# Mutating a minibinder against Gloeobacter signal peptidase I

The target was signal peptidase I from Gloeobacter.

Target sequence: MGRMQRFVLCGFALGLVGCALQTDIRLRKMPDSGMEPTIRAQEVVRENFDALEKRPPGRFDLVVVKDPDKPDETTIRRVIALPGELVQVSAYRASVGGRSLDEPFISTQPATEDGAPRPKAEFGPLTVPADEYFVLGDNRAAASDNRRWKRSSVPVKDILAVVER

Starting binder sequence: MKTEKEKLSEMIDSLEELNRLYKTDREEFEEEFNRRLDRYMSVLVDVFGEEDAEQLYNFMKSDVKSGNFDADSYLDLLKEILKEKKEEQ

Predicted structure:
């Protein structure tokens, strides 16, 4: 909230050079376990809200996304498929265009026992709509993501930042 | 002996002072930041544990070195954590 306001005000104020010297980086705690083991629950993460003004989301980016199922909340997931790509998940592992992705960052351990809905081990096939992205958590057996959310892909306007490691 | 909340509050006040210095004198800011850094690291370890504290330290050090330091992002995080700790009582 405050970082975006500062950047926007700077962009409308005199002296655009000053705006170019300041980035909208925000620090916060990871709100869930959906990116374990890559990001631990409660781990402090660095969110760059300027990164996507320079380039679109790329494959395997860690992105801050609006949660389609929880208004006013955001979470962090990994971009798996880009606009127009055919994505499928089998045994918690993703394939794009019929080719398995190299996903050394994931966990497929089915450890959650507390009554939360388990994400599907199988999903798709889905052709990702134009200007949308398919995202998954690295914690494949526990994350709530496009396999379970109301939306099976995320519009680019709902991808707010890139997580820096 | 100071509590974790008291140490965190003191670090927040110290960073606010440095943030004002950053806006007026970059050379003096860098000297003061480096002078205070060991104490900041001690507080960060107490609050976040060694791994997360080291990550935050490396972020701050890199930002200062590159001239892209934004104290407000660190202050916002630390103030939220202090608020959470006070509410647990």
């Amino acid at each position: 909230m405050g970082r975006m306001q500062r950047f926007v005000l700077c962009g409308f104020a005199l002296g655009l050079v000053g705006c170019a010297l300041q980035t909208d980086i925000r620090l916060r705690k990871m709100p869930d376990s959906g990116m374990e083991p890559t990001i631990r629950a409660q781990e402090v993460v660095r969110e760059n809200f300027d990164a996507l003004e320079k380039r679109p989301p790329g494959r395997f980016d860690l992105v801050v996304v609006k949660d389609p199922d929880k208004p006013d909340e955001t979470t962090i997931r990994r971009v798996i498929a880009l606009p127009g790509e055919l994505v499928q998940v089998s045994a918690y592992r993703a394939s794009v265009g019929g080719r398995s992705l190299d996903e050394p960052f994931i966990s497929t351990q089915p450890a959650t026992e507390d009554g939360a809905p388990r994400p599907k081990a199988e999903f798709g096939p889905l052709t990702v709509p134009a200007d949308e992205y398919f995202v998954l958590g690295d914690n494949r057996a526990a994350a709530s993501d496009n396999r379970r959310w109301k939306r099976s892909s995320v519009p680019v306007k709902d991808i707010l930042a890139v997580v820096e490691r | 002996m100071k509590t974790e909340k008291e140490k965190l509050s003191e670090m927040i006040d110290s960073l606010e002072e440095l943030n004002r210095l950053y806006k007026t004198d970059r050379e003096e800011f860098e000297e003061e930041f480096n002078r205070r850094l060991d104490r900041y690291m001690s507080v960060l370890v107490d609050v976040f544990g060694e791994e997360d504290a080291e990550q935050l330290y490396n972020f701050m050090k890199s930002d200062v070195k590159s001239g892209n330091f934004d104290a407000d992002s660190y202050l916002d995080l630390l103030k939220e954590i202090l608020k959470e700790k006070k509410e647990e009582q």

All structures and binding outcomes here are predictions from a modeled interface, not measurements.

## 1. D52E, D63G, Y74W

On binder helix 3, D52 formed a salt bridge with target R40 near the like-charged target E43, while D63 paired with target R46. On helix 4, Y74 rested against target L27.

For predicted binding, these mutations were detrimental, and the starting design remained the incumbent. No reliable binding arrangement emerged. Losing the charge at 63 may have contributed, but no mutation was isolated.

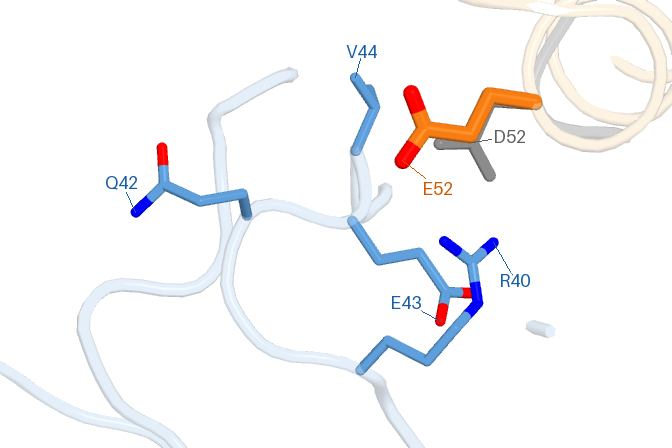
D52E overlaid on the earlier pose near target R40, Q42, E43 and V44, with the old side chain gray, the new orange and target residues blue. Here and below, any dashes link polar atoms that lie close in one sampled model; only those that persist from model to model count as bonds in the text.

## 2. Q55A, D70N, S73P

Q55 on helix 3 grazed target E43 and V44, loop residue D70 paired with target R6, and S73 on helix 4 brushed target I25 and L27.

Predicted binding improved greatly, and this design became the incumbent. A55 made no lasting contact, N70 hydrogen-bonded to target Q22, and P73 settled against target I25 and L27. Target V44 gained contact with binder D52 but lost binder L77, while L56 reached target L27. Proline's nonpolar ring plausibly suited the hydrophobic strand residues, though the gain belonged to the mutations jointly.

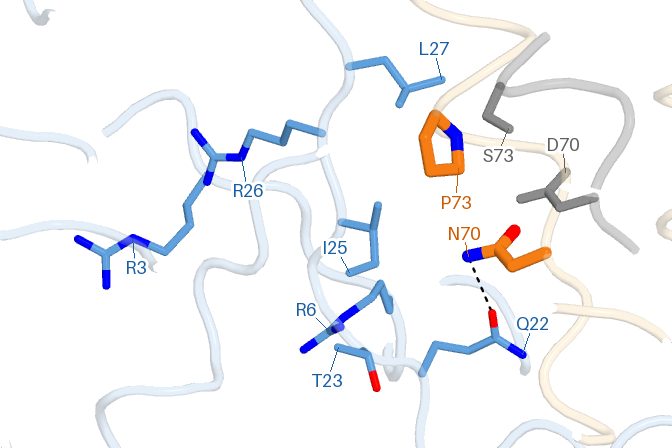
S73P and D70N with target residues including R6, Q22, I25 and L27.

## 3. K23R, E51D, L77N

K23 on helix 1 had no stable target contact, E51 on helix 3 paired with target R40, and L77 on helix 4 lay against target L27.

Relative to the incumbent, the mutations made a far poorer predicted binder and were dropped. Its placement was uncertain. A shorter acid might have reached target R40 less easily, and polar asparagine probably suited target L27 badly.

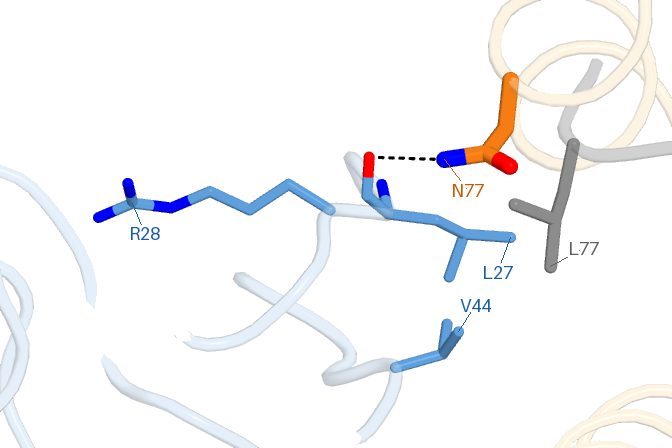
L77N with target L27, R28 and V44.

## 4. L77T

Binder L77, which touched target L27, was now mutated alone.

L77T was evaluated for binding, and the prediction was strongly unfavorable, so the incumbent stayed. No dependable complex was obtained. Threonine is shorter, more polar and less suited to helices than leucine, suggesting that this position needed a substantial hydrophobic side chain.

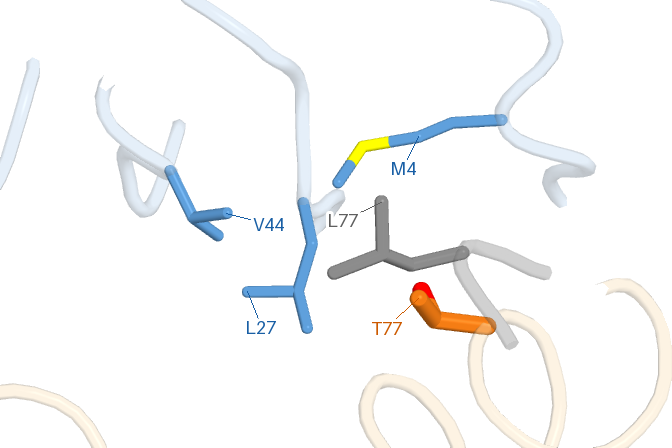
L77T with target M4, L27 and V44.

## 5. A55Q, F59L, P73S

On helix 3, A55 had no lasting contact, while F59 lay against target L27 and R46. P73 covered target I25 and L27.

The mutations were predicted to make the design bind much worse and were discarded. Its binding geometry was unresolved. Removing both the aromatic ring and the proline may have stripped too much packing from target L27.

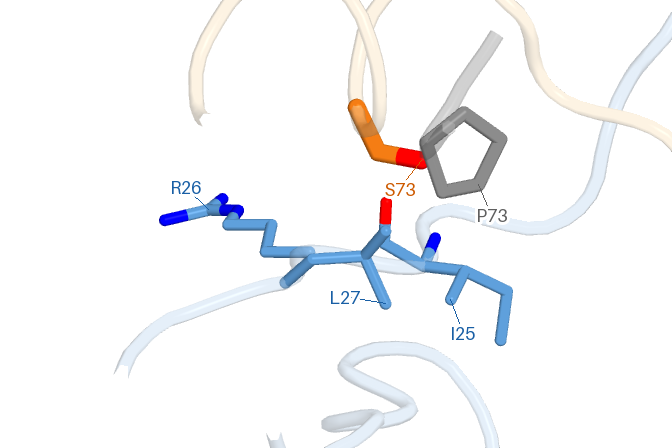
P73S with target I25, R26 and L27.

## 6. D63W

Tryptophan replaced the helix 3 aspartate that paired with target R46.

As far as modeled binding went, D63W was severely detrimental and was not kept. The binder had no convincing placement. The lost salt bridge, the added bulk or both could have been responsible.

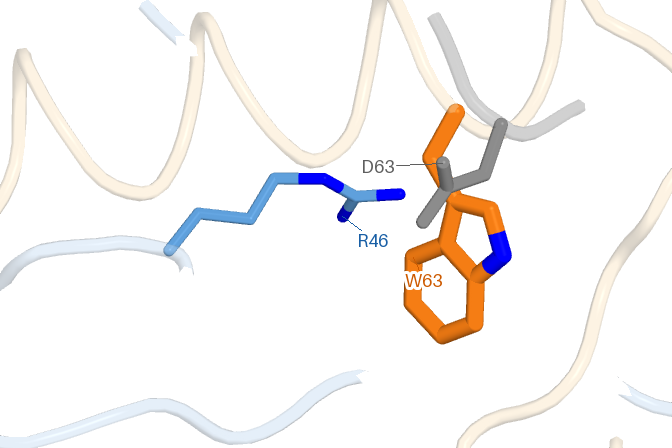
D63W overlaid on the earlier pose beside target R46.

## 7. F59K, D63Y, N70S

Binder F59 touched target L27 and R46, D63 paired with that same arginine, and N70 hydrogen-bonded to target Q22.

Predicted binding deteriorated sharply, and the incumbent stood. No trustworthy contacts could be assigned. Adding a positive charge while removing a negative one beside target R46 may have turned attraction into repulsion.

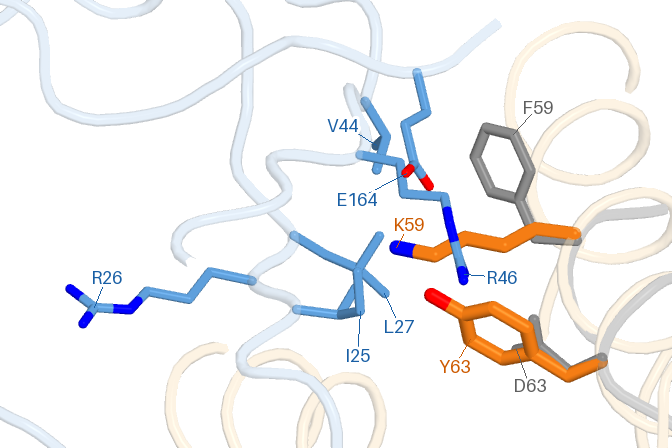
F59K and D63Y overlaid on the earlier pose, with target residues including L27, V44 and R46.

## 8. D52N

Binder D52 formed a salt bridge with target R40 and lay against target E43 and V44.

D52N made a better predicted binder, which became the incumbent. N52 kept the packing but exchanged the salt bridge for hydrogen bonds to the backbone of target Q42 and V44. The gain came although F48 lost target V44 and L56 lost target L27. Unlike aspartate, asparagine can donate hydrogen bonds as well as accept them, which likely suited the strand backbone. Removing a negative charge near target E43 may also have helped.

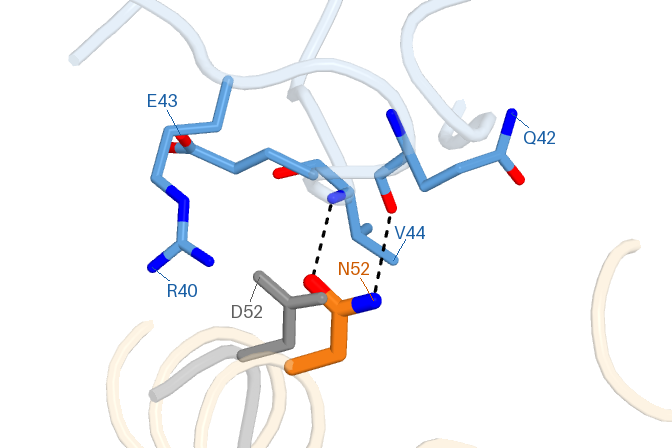
D52N with target R40, Q42, E43 and V44.

## 9. F48W, E51L, D63N

F48 on helix 2 leaned on target K29, while E51 and D63 paired with target R40 and R46, respectively.

The computed verdict on binding was strongly unfavorable, and the mutations were dropped. The complex could not be modeled reliably. Removing the acidic partners of both arginines was a plausible cause, though tryptophan's bulk could also have mattered.

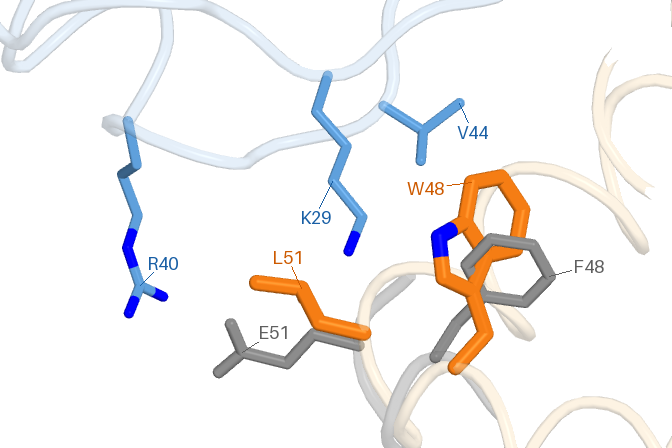
F48W and E51L overlaid on the earlier pose near target K29, R40 and V44.

## 10. N52E, M60Y, P73S

Binder N52 hydrogen-bonded to the backbone of target Q42 and V44, M60 on helix 3 had no persistent contact, and P73 touched target I25 and L27.

The mutations were predicted to make the design bind far worse, leaving the incumbent in place. No clear binding mode emerged. Glutamate, longer and charged, probably could not reproduce asparagine's hydrogen bonds, although the other mutations may have shared the blame.

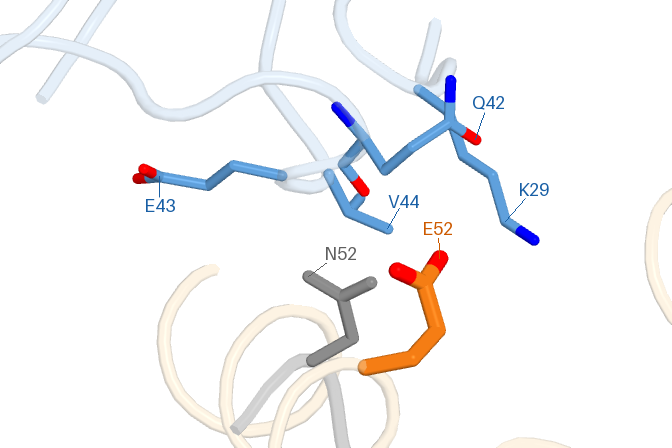
N52E overlaid on the earlier pose near target K29, Q42, E43 and V44.

## 11. E4L, F59W, L78Y

Neither E4 on helix 1 nor L78 on helix 4 consistently touched the target. F59 rested on target L27 and R46.

For predicted binding, the set was beneficial, and all three mutations were carried forward. W59 spanned target L27, V44, V45 and R46, and F48 regained target V44. L4 and Y78 made no lasting contacts. The larger ring, lying across both strands, was the likeliest contributor, but it was not tested alone.

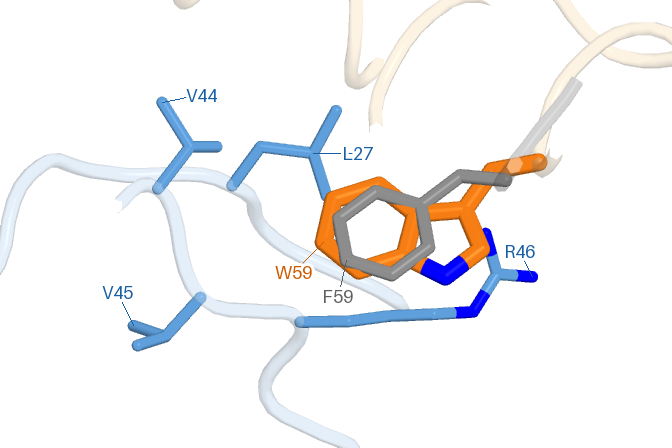
F59W with target L27, V44, V45 and R46.

## 12. E51Q, N70Y, Y74V

By now, binder E51 and N70 only grazed target R40 and Q22, respectively. Y74 touched target L27 and hydrogen-bonded to target R46.

Relative to the incumbent, predicted binding deteriorated, and the design was set aside. The binder shifted: Q51 brushed target E43, Y70 covered target Q22, T23 and I25, F69 made a backbone hydrogen bond to target Q22, and P73 reached target R26. V74 retained target L27 but lacked tyrosine's hydrogen bond, a loss that may have outweighed the new contacts.

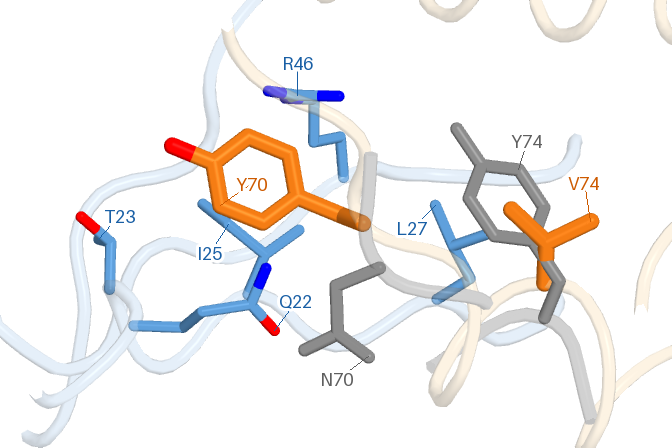
N70Y and Y74V with target Q22, T23, I25, L27 and R46.

## 13. K86E

This mutation reversed the charge of a helix 4 residue with no stable target contact.

K86E made a roughly equivalent predicted binder and was not adopted. E86 also stayed off the target, probably explaining the result. Binder N70 regained its hydrogen bond to target Q22 without evident benefit.

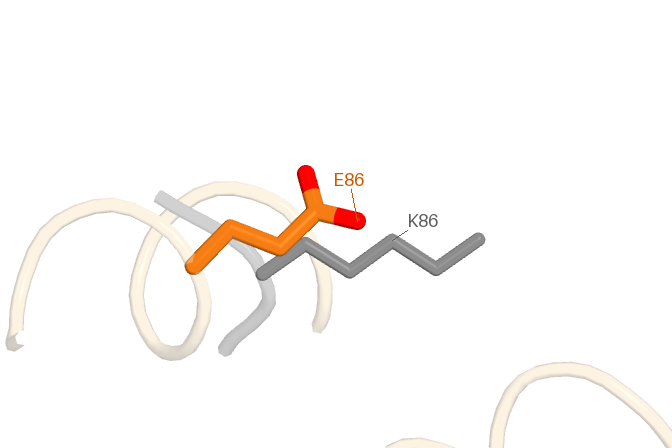
K86E, with no target residue close enough to draw.

## 14. I81V

I81 on helix 4 made only glancing contact with target K29.

I81V was evaluated alone, and the binding prediction was strongly unfavorable, so the incumbent stayed. The binder could not be placed with certainty. The slight original contact did not explain so large an effect.

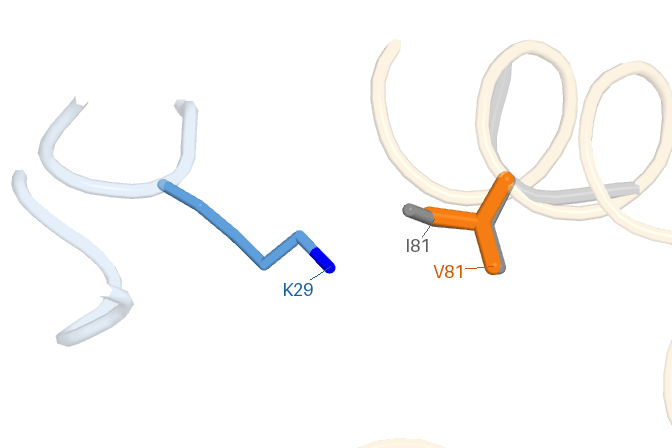
I81V overlaid on the earlier pose beside target K29.

## 15. N52D, A55I, W59F

On helix 3, N52 bonded to the target backbone, A55 had no regular partner, and W59 spanned target L27 and V44 through R46.

The mutations were predicted to make the design bind worse and were discarded. In a shifted complex, D52 paired with target R40, E51 touched that arginine, and I55 met target E43. F59 reached only target L27 and R46, P73 lost target L27, and Y74 lost its hydrogen bond to target R46. The new contacts apparently could not replace the lost hydrogen bonds and packing.

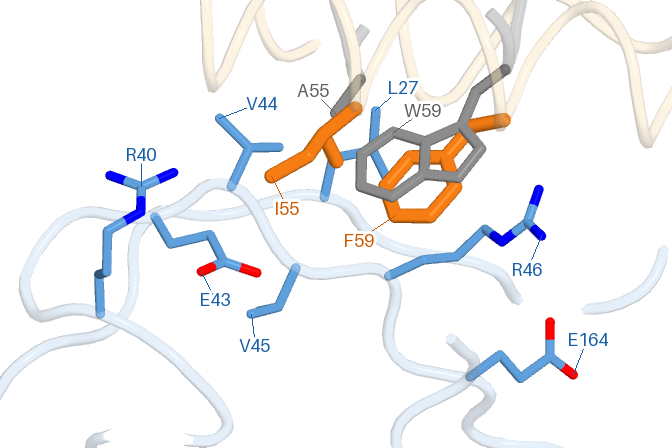
W59F and A55I with target residues including L27, E43, V44, V45 and R46.

## 16. P73S, L77F, I81D

Along helix 4, P73 touched target I25 and L27, L77 touched target L27, and I81 skimmed target K29.

As far as predicted binding went, the set was about neutral, and the incumbent was retained. S73 hydrogen-bonded to the backbone of target I25, F77 covered target L27, R28, K29 and V44, and D81 formed a salt bridge with target K29. However, binder K85 approached that like-charged lysine, and F48 lost target V44. These costs, with the loss of proline's packing, may have offset the gains.

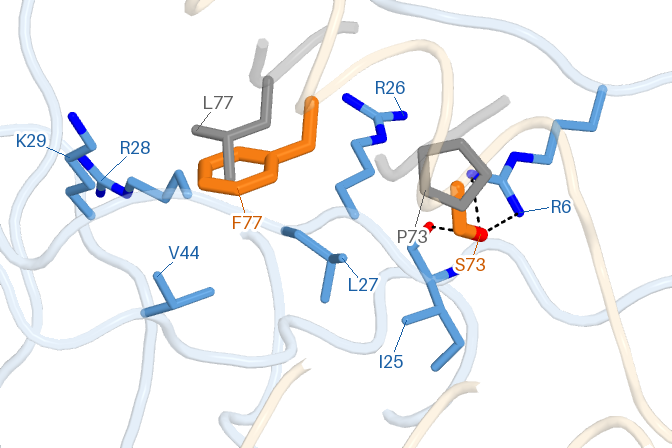
L77F and P73S with target residues including I25, L27, R28, K29 and V44.

## The best design and what the target favored

Design 11 was the best, with far better predicted binding than the start. It carried E4L, D52N, Q55A, F59W, D70N, S73P and L78Y.

Final binder sequence: MKTLKEKLSEMIDSLEELNRLYKTDREEFEEEFNRRLDRYMSVLVDVFGEENAEALYNWMKSDVKSGNFNADPYLDLYKEILKEKKEEQ

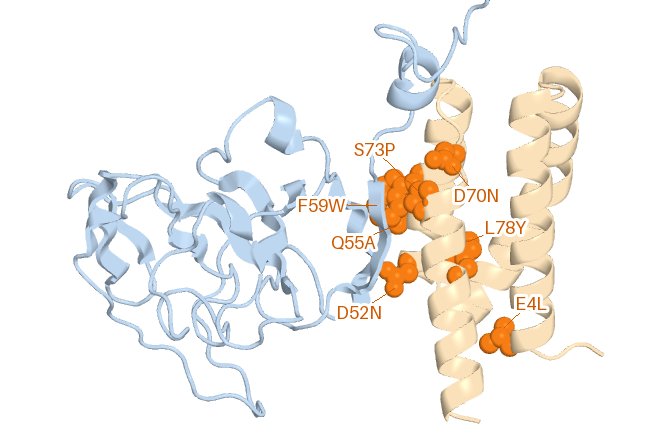
The final complex, with the target pale blue, the binder pale orange and side chains that differ from the start as orange spheres.

The predictions favored nonpolar cover over the target's strands: binder F48 and L56 on target V44, P73 on target I25 and L27, and a large aromatic at 59 spanning target L27 and V44 through R46. Binder position 77 suited a sizable hydrophobe, either leucine or, in one combination, phenylalanine.

Around this patch, they favored a neutral amide at binder position 52 for the target backbone, with aspartate at 63 and tyrosine at 74 facing target R46. Single mutations supported the choices at 52, 63 and 77, whereas those at 59, 73 and 74 rested on combined changes.

The predictions argued against an acid at 52, small polar residues at 77, valine at 81, and replacing the acid at 63.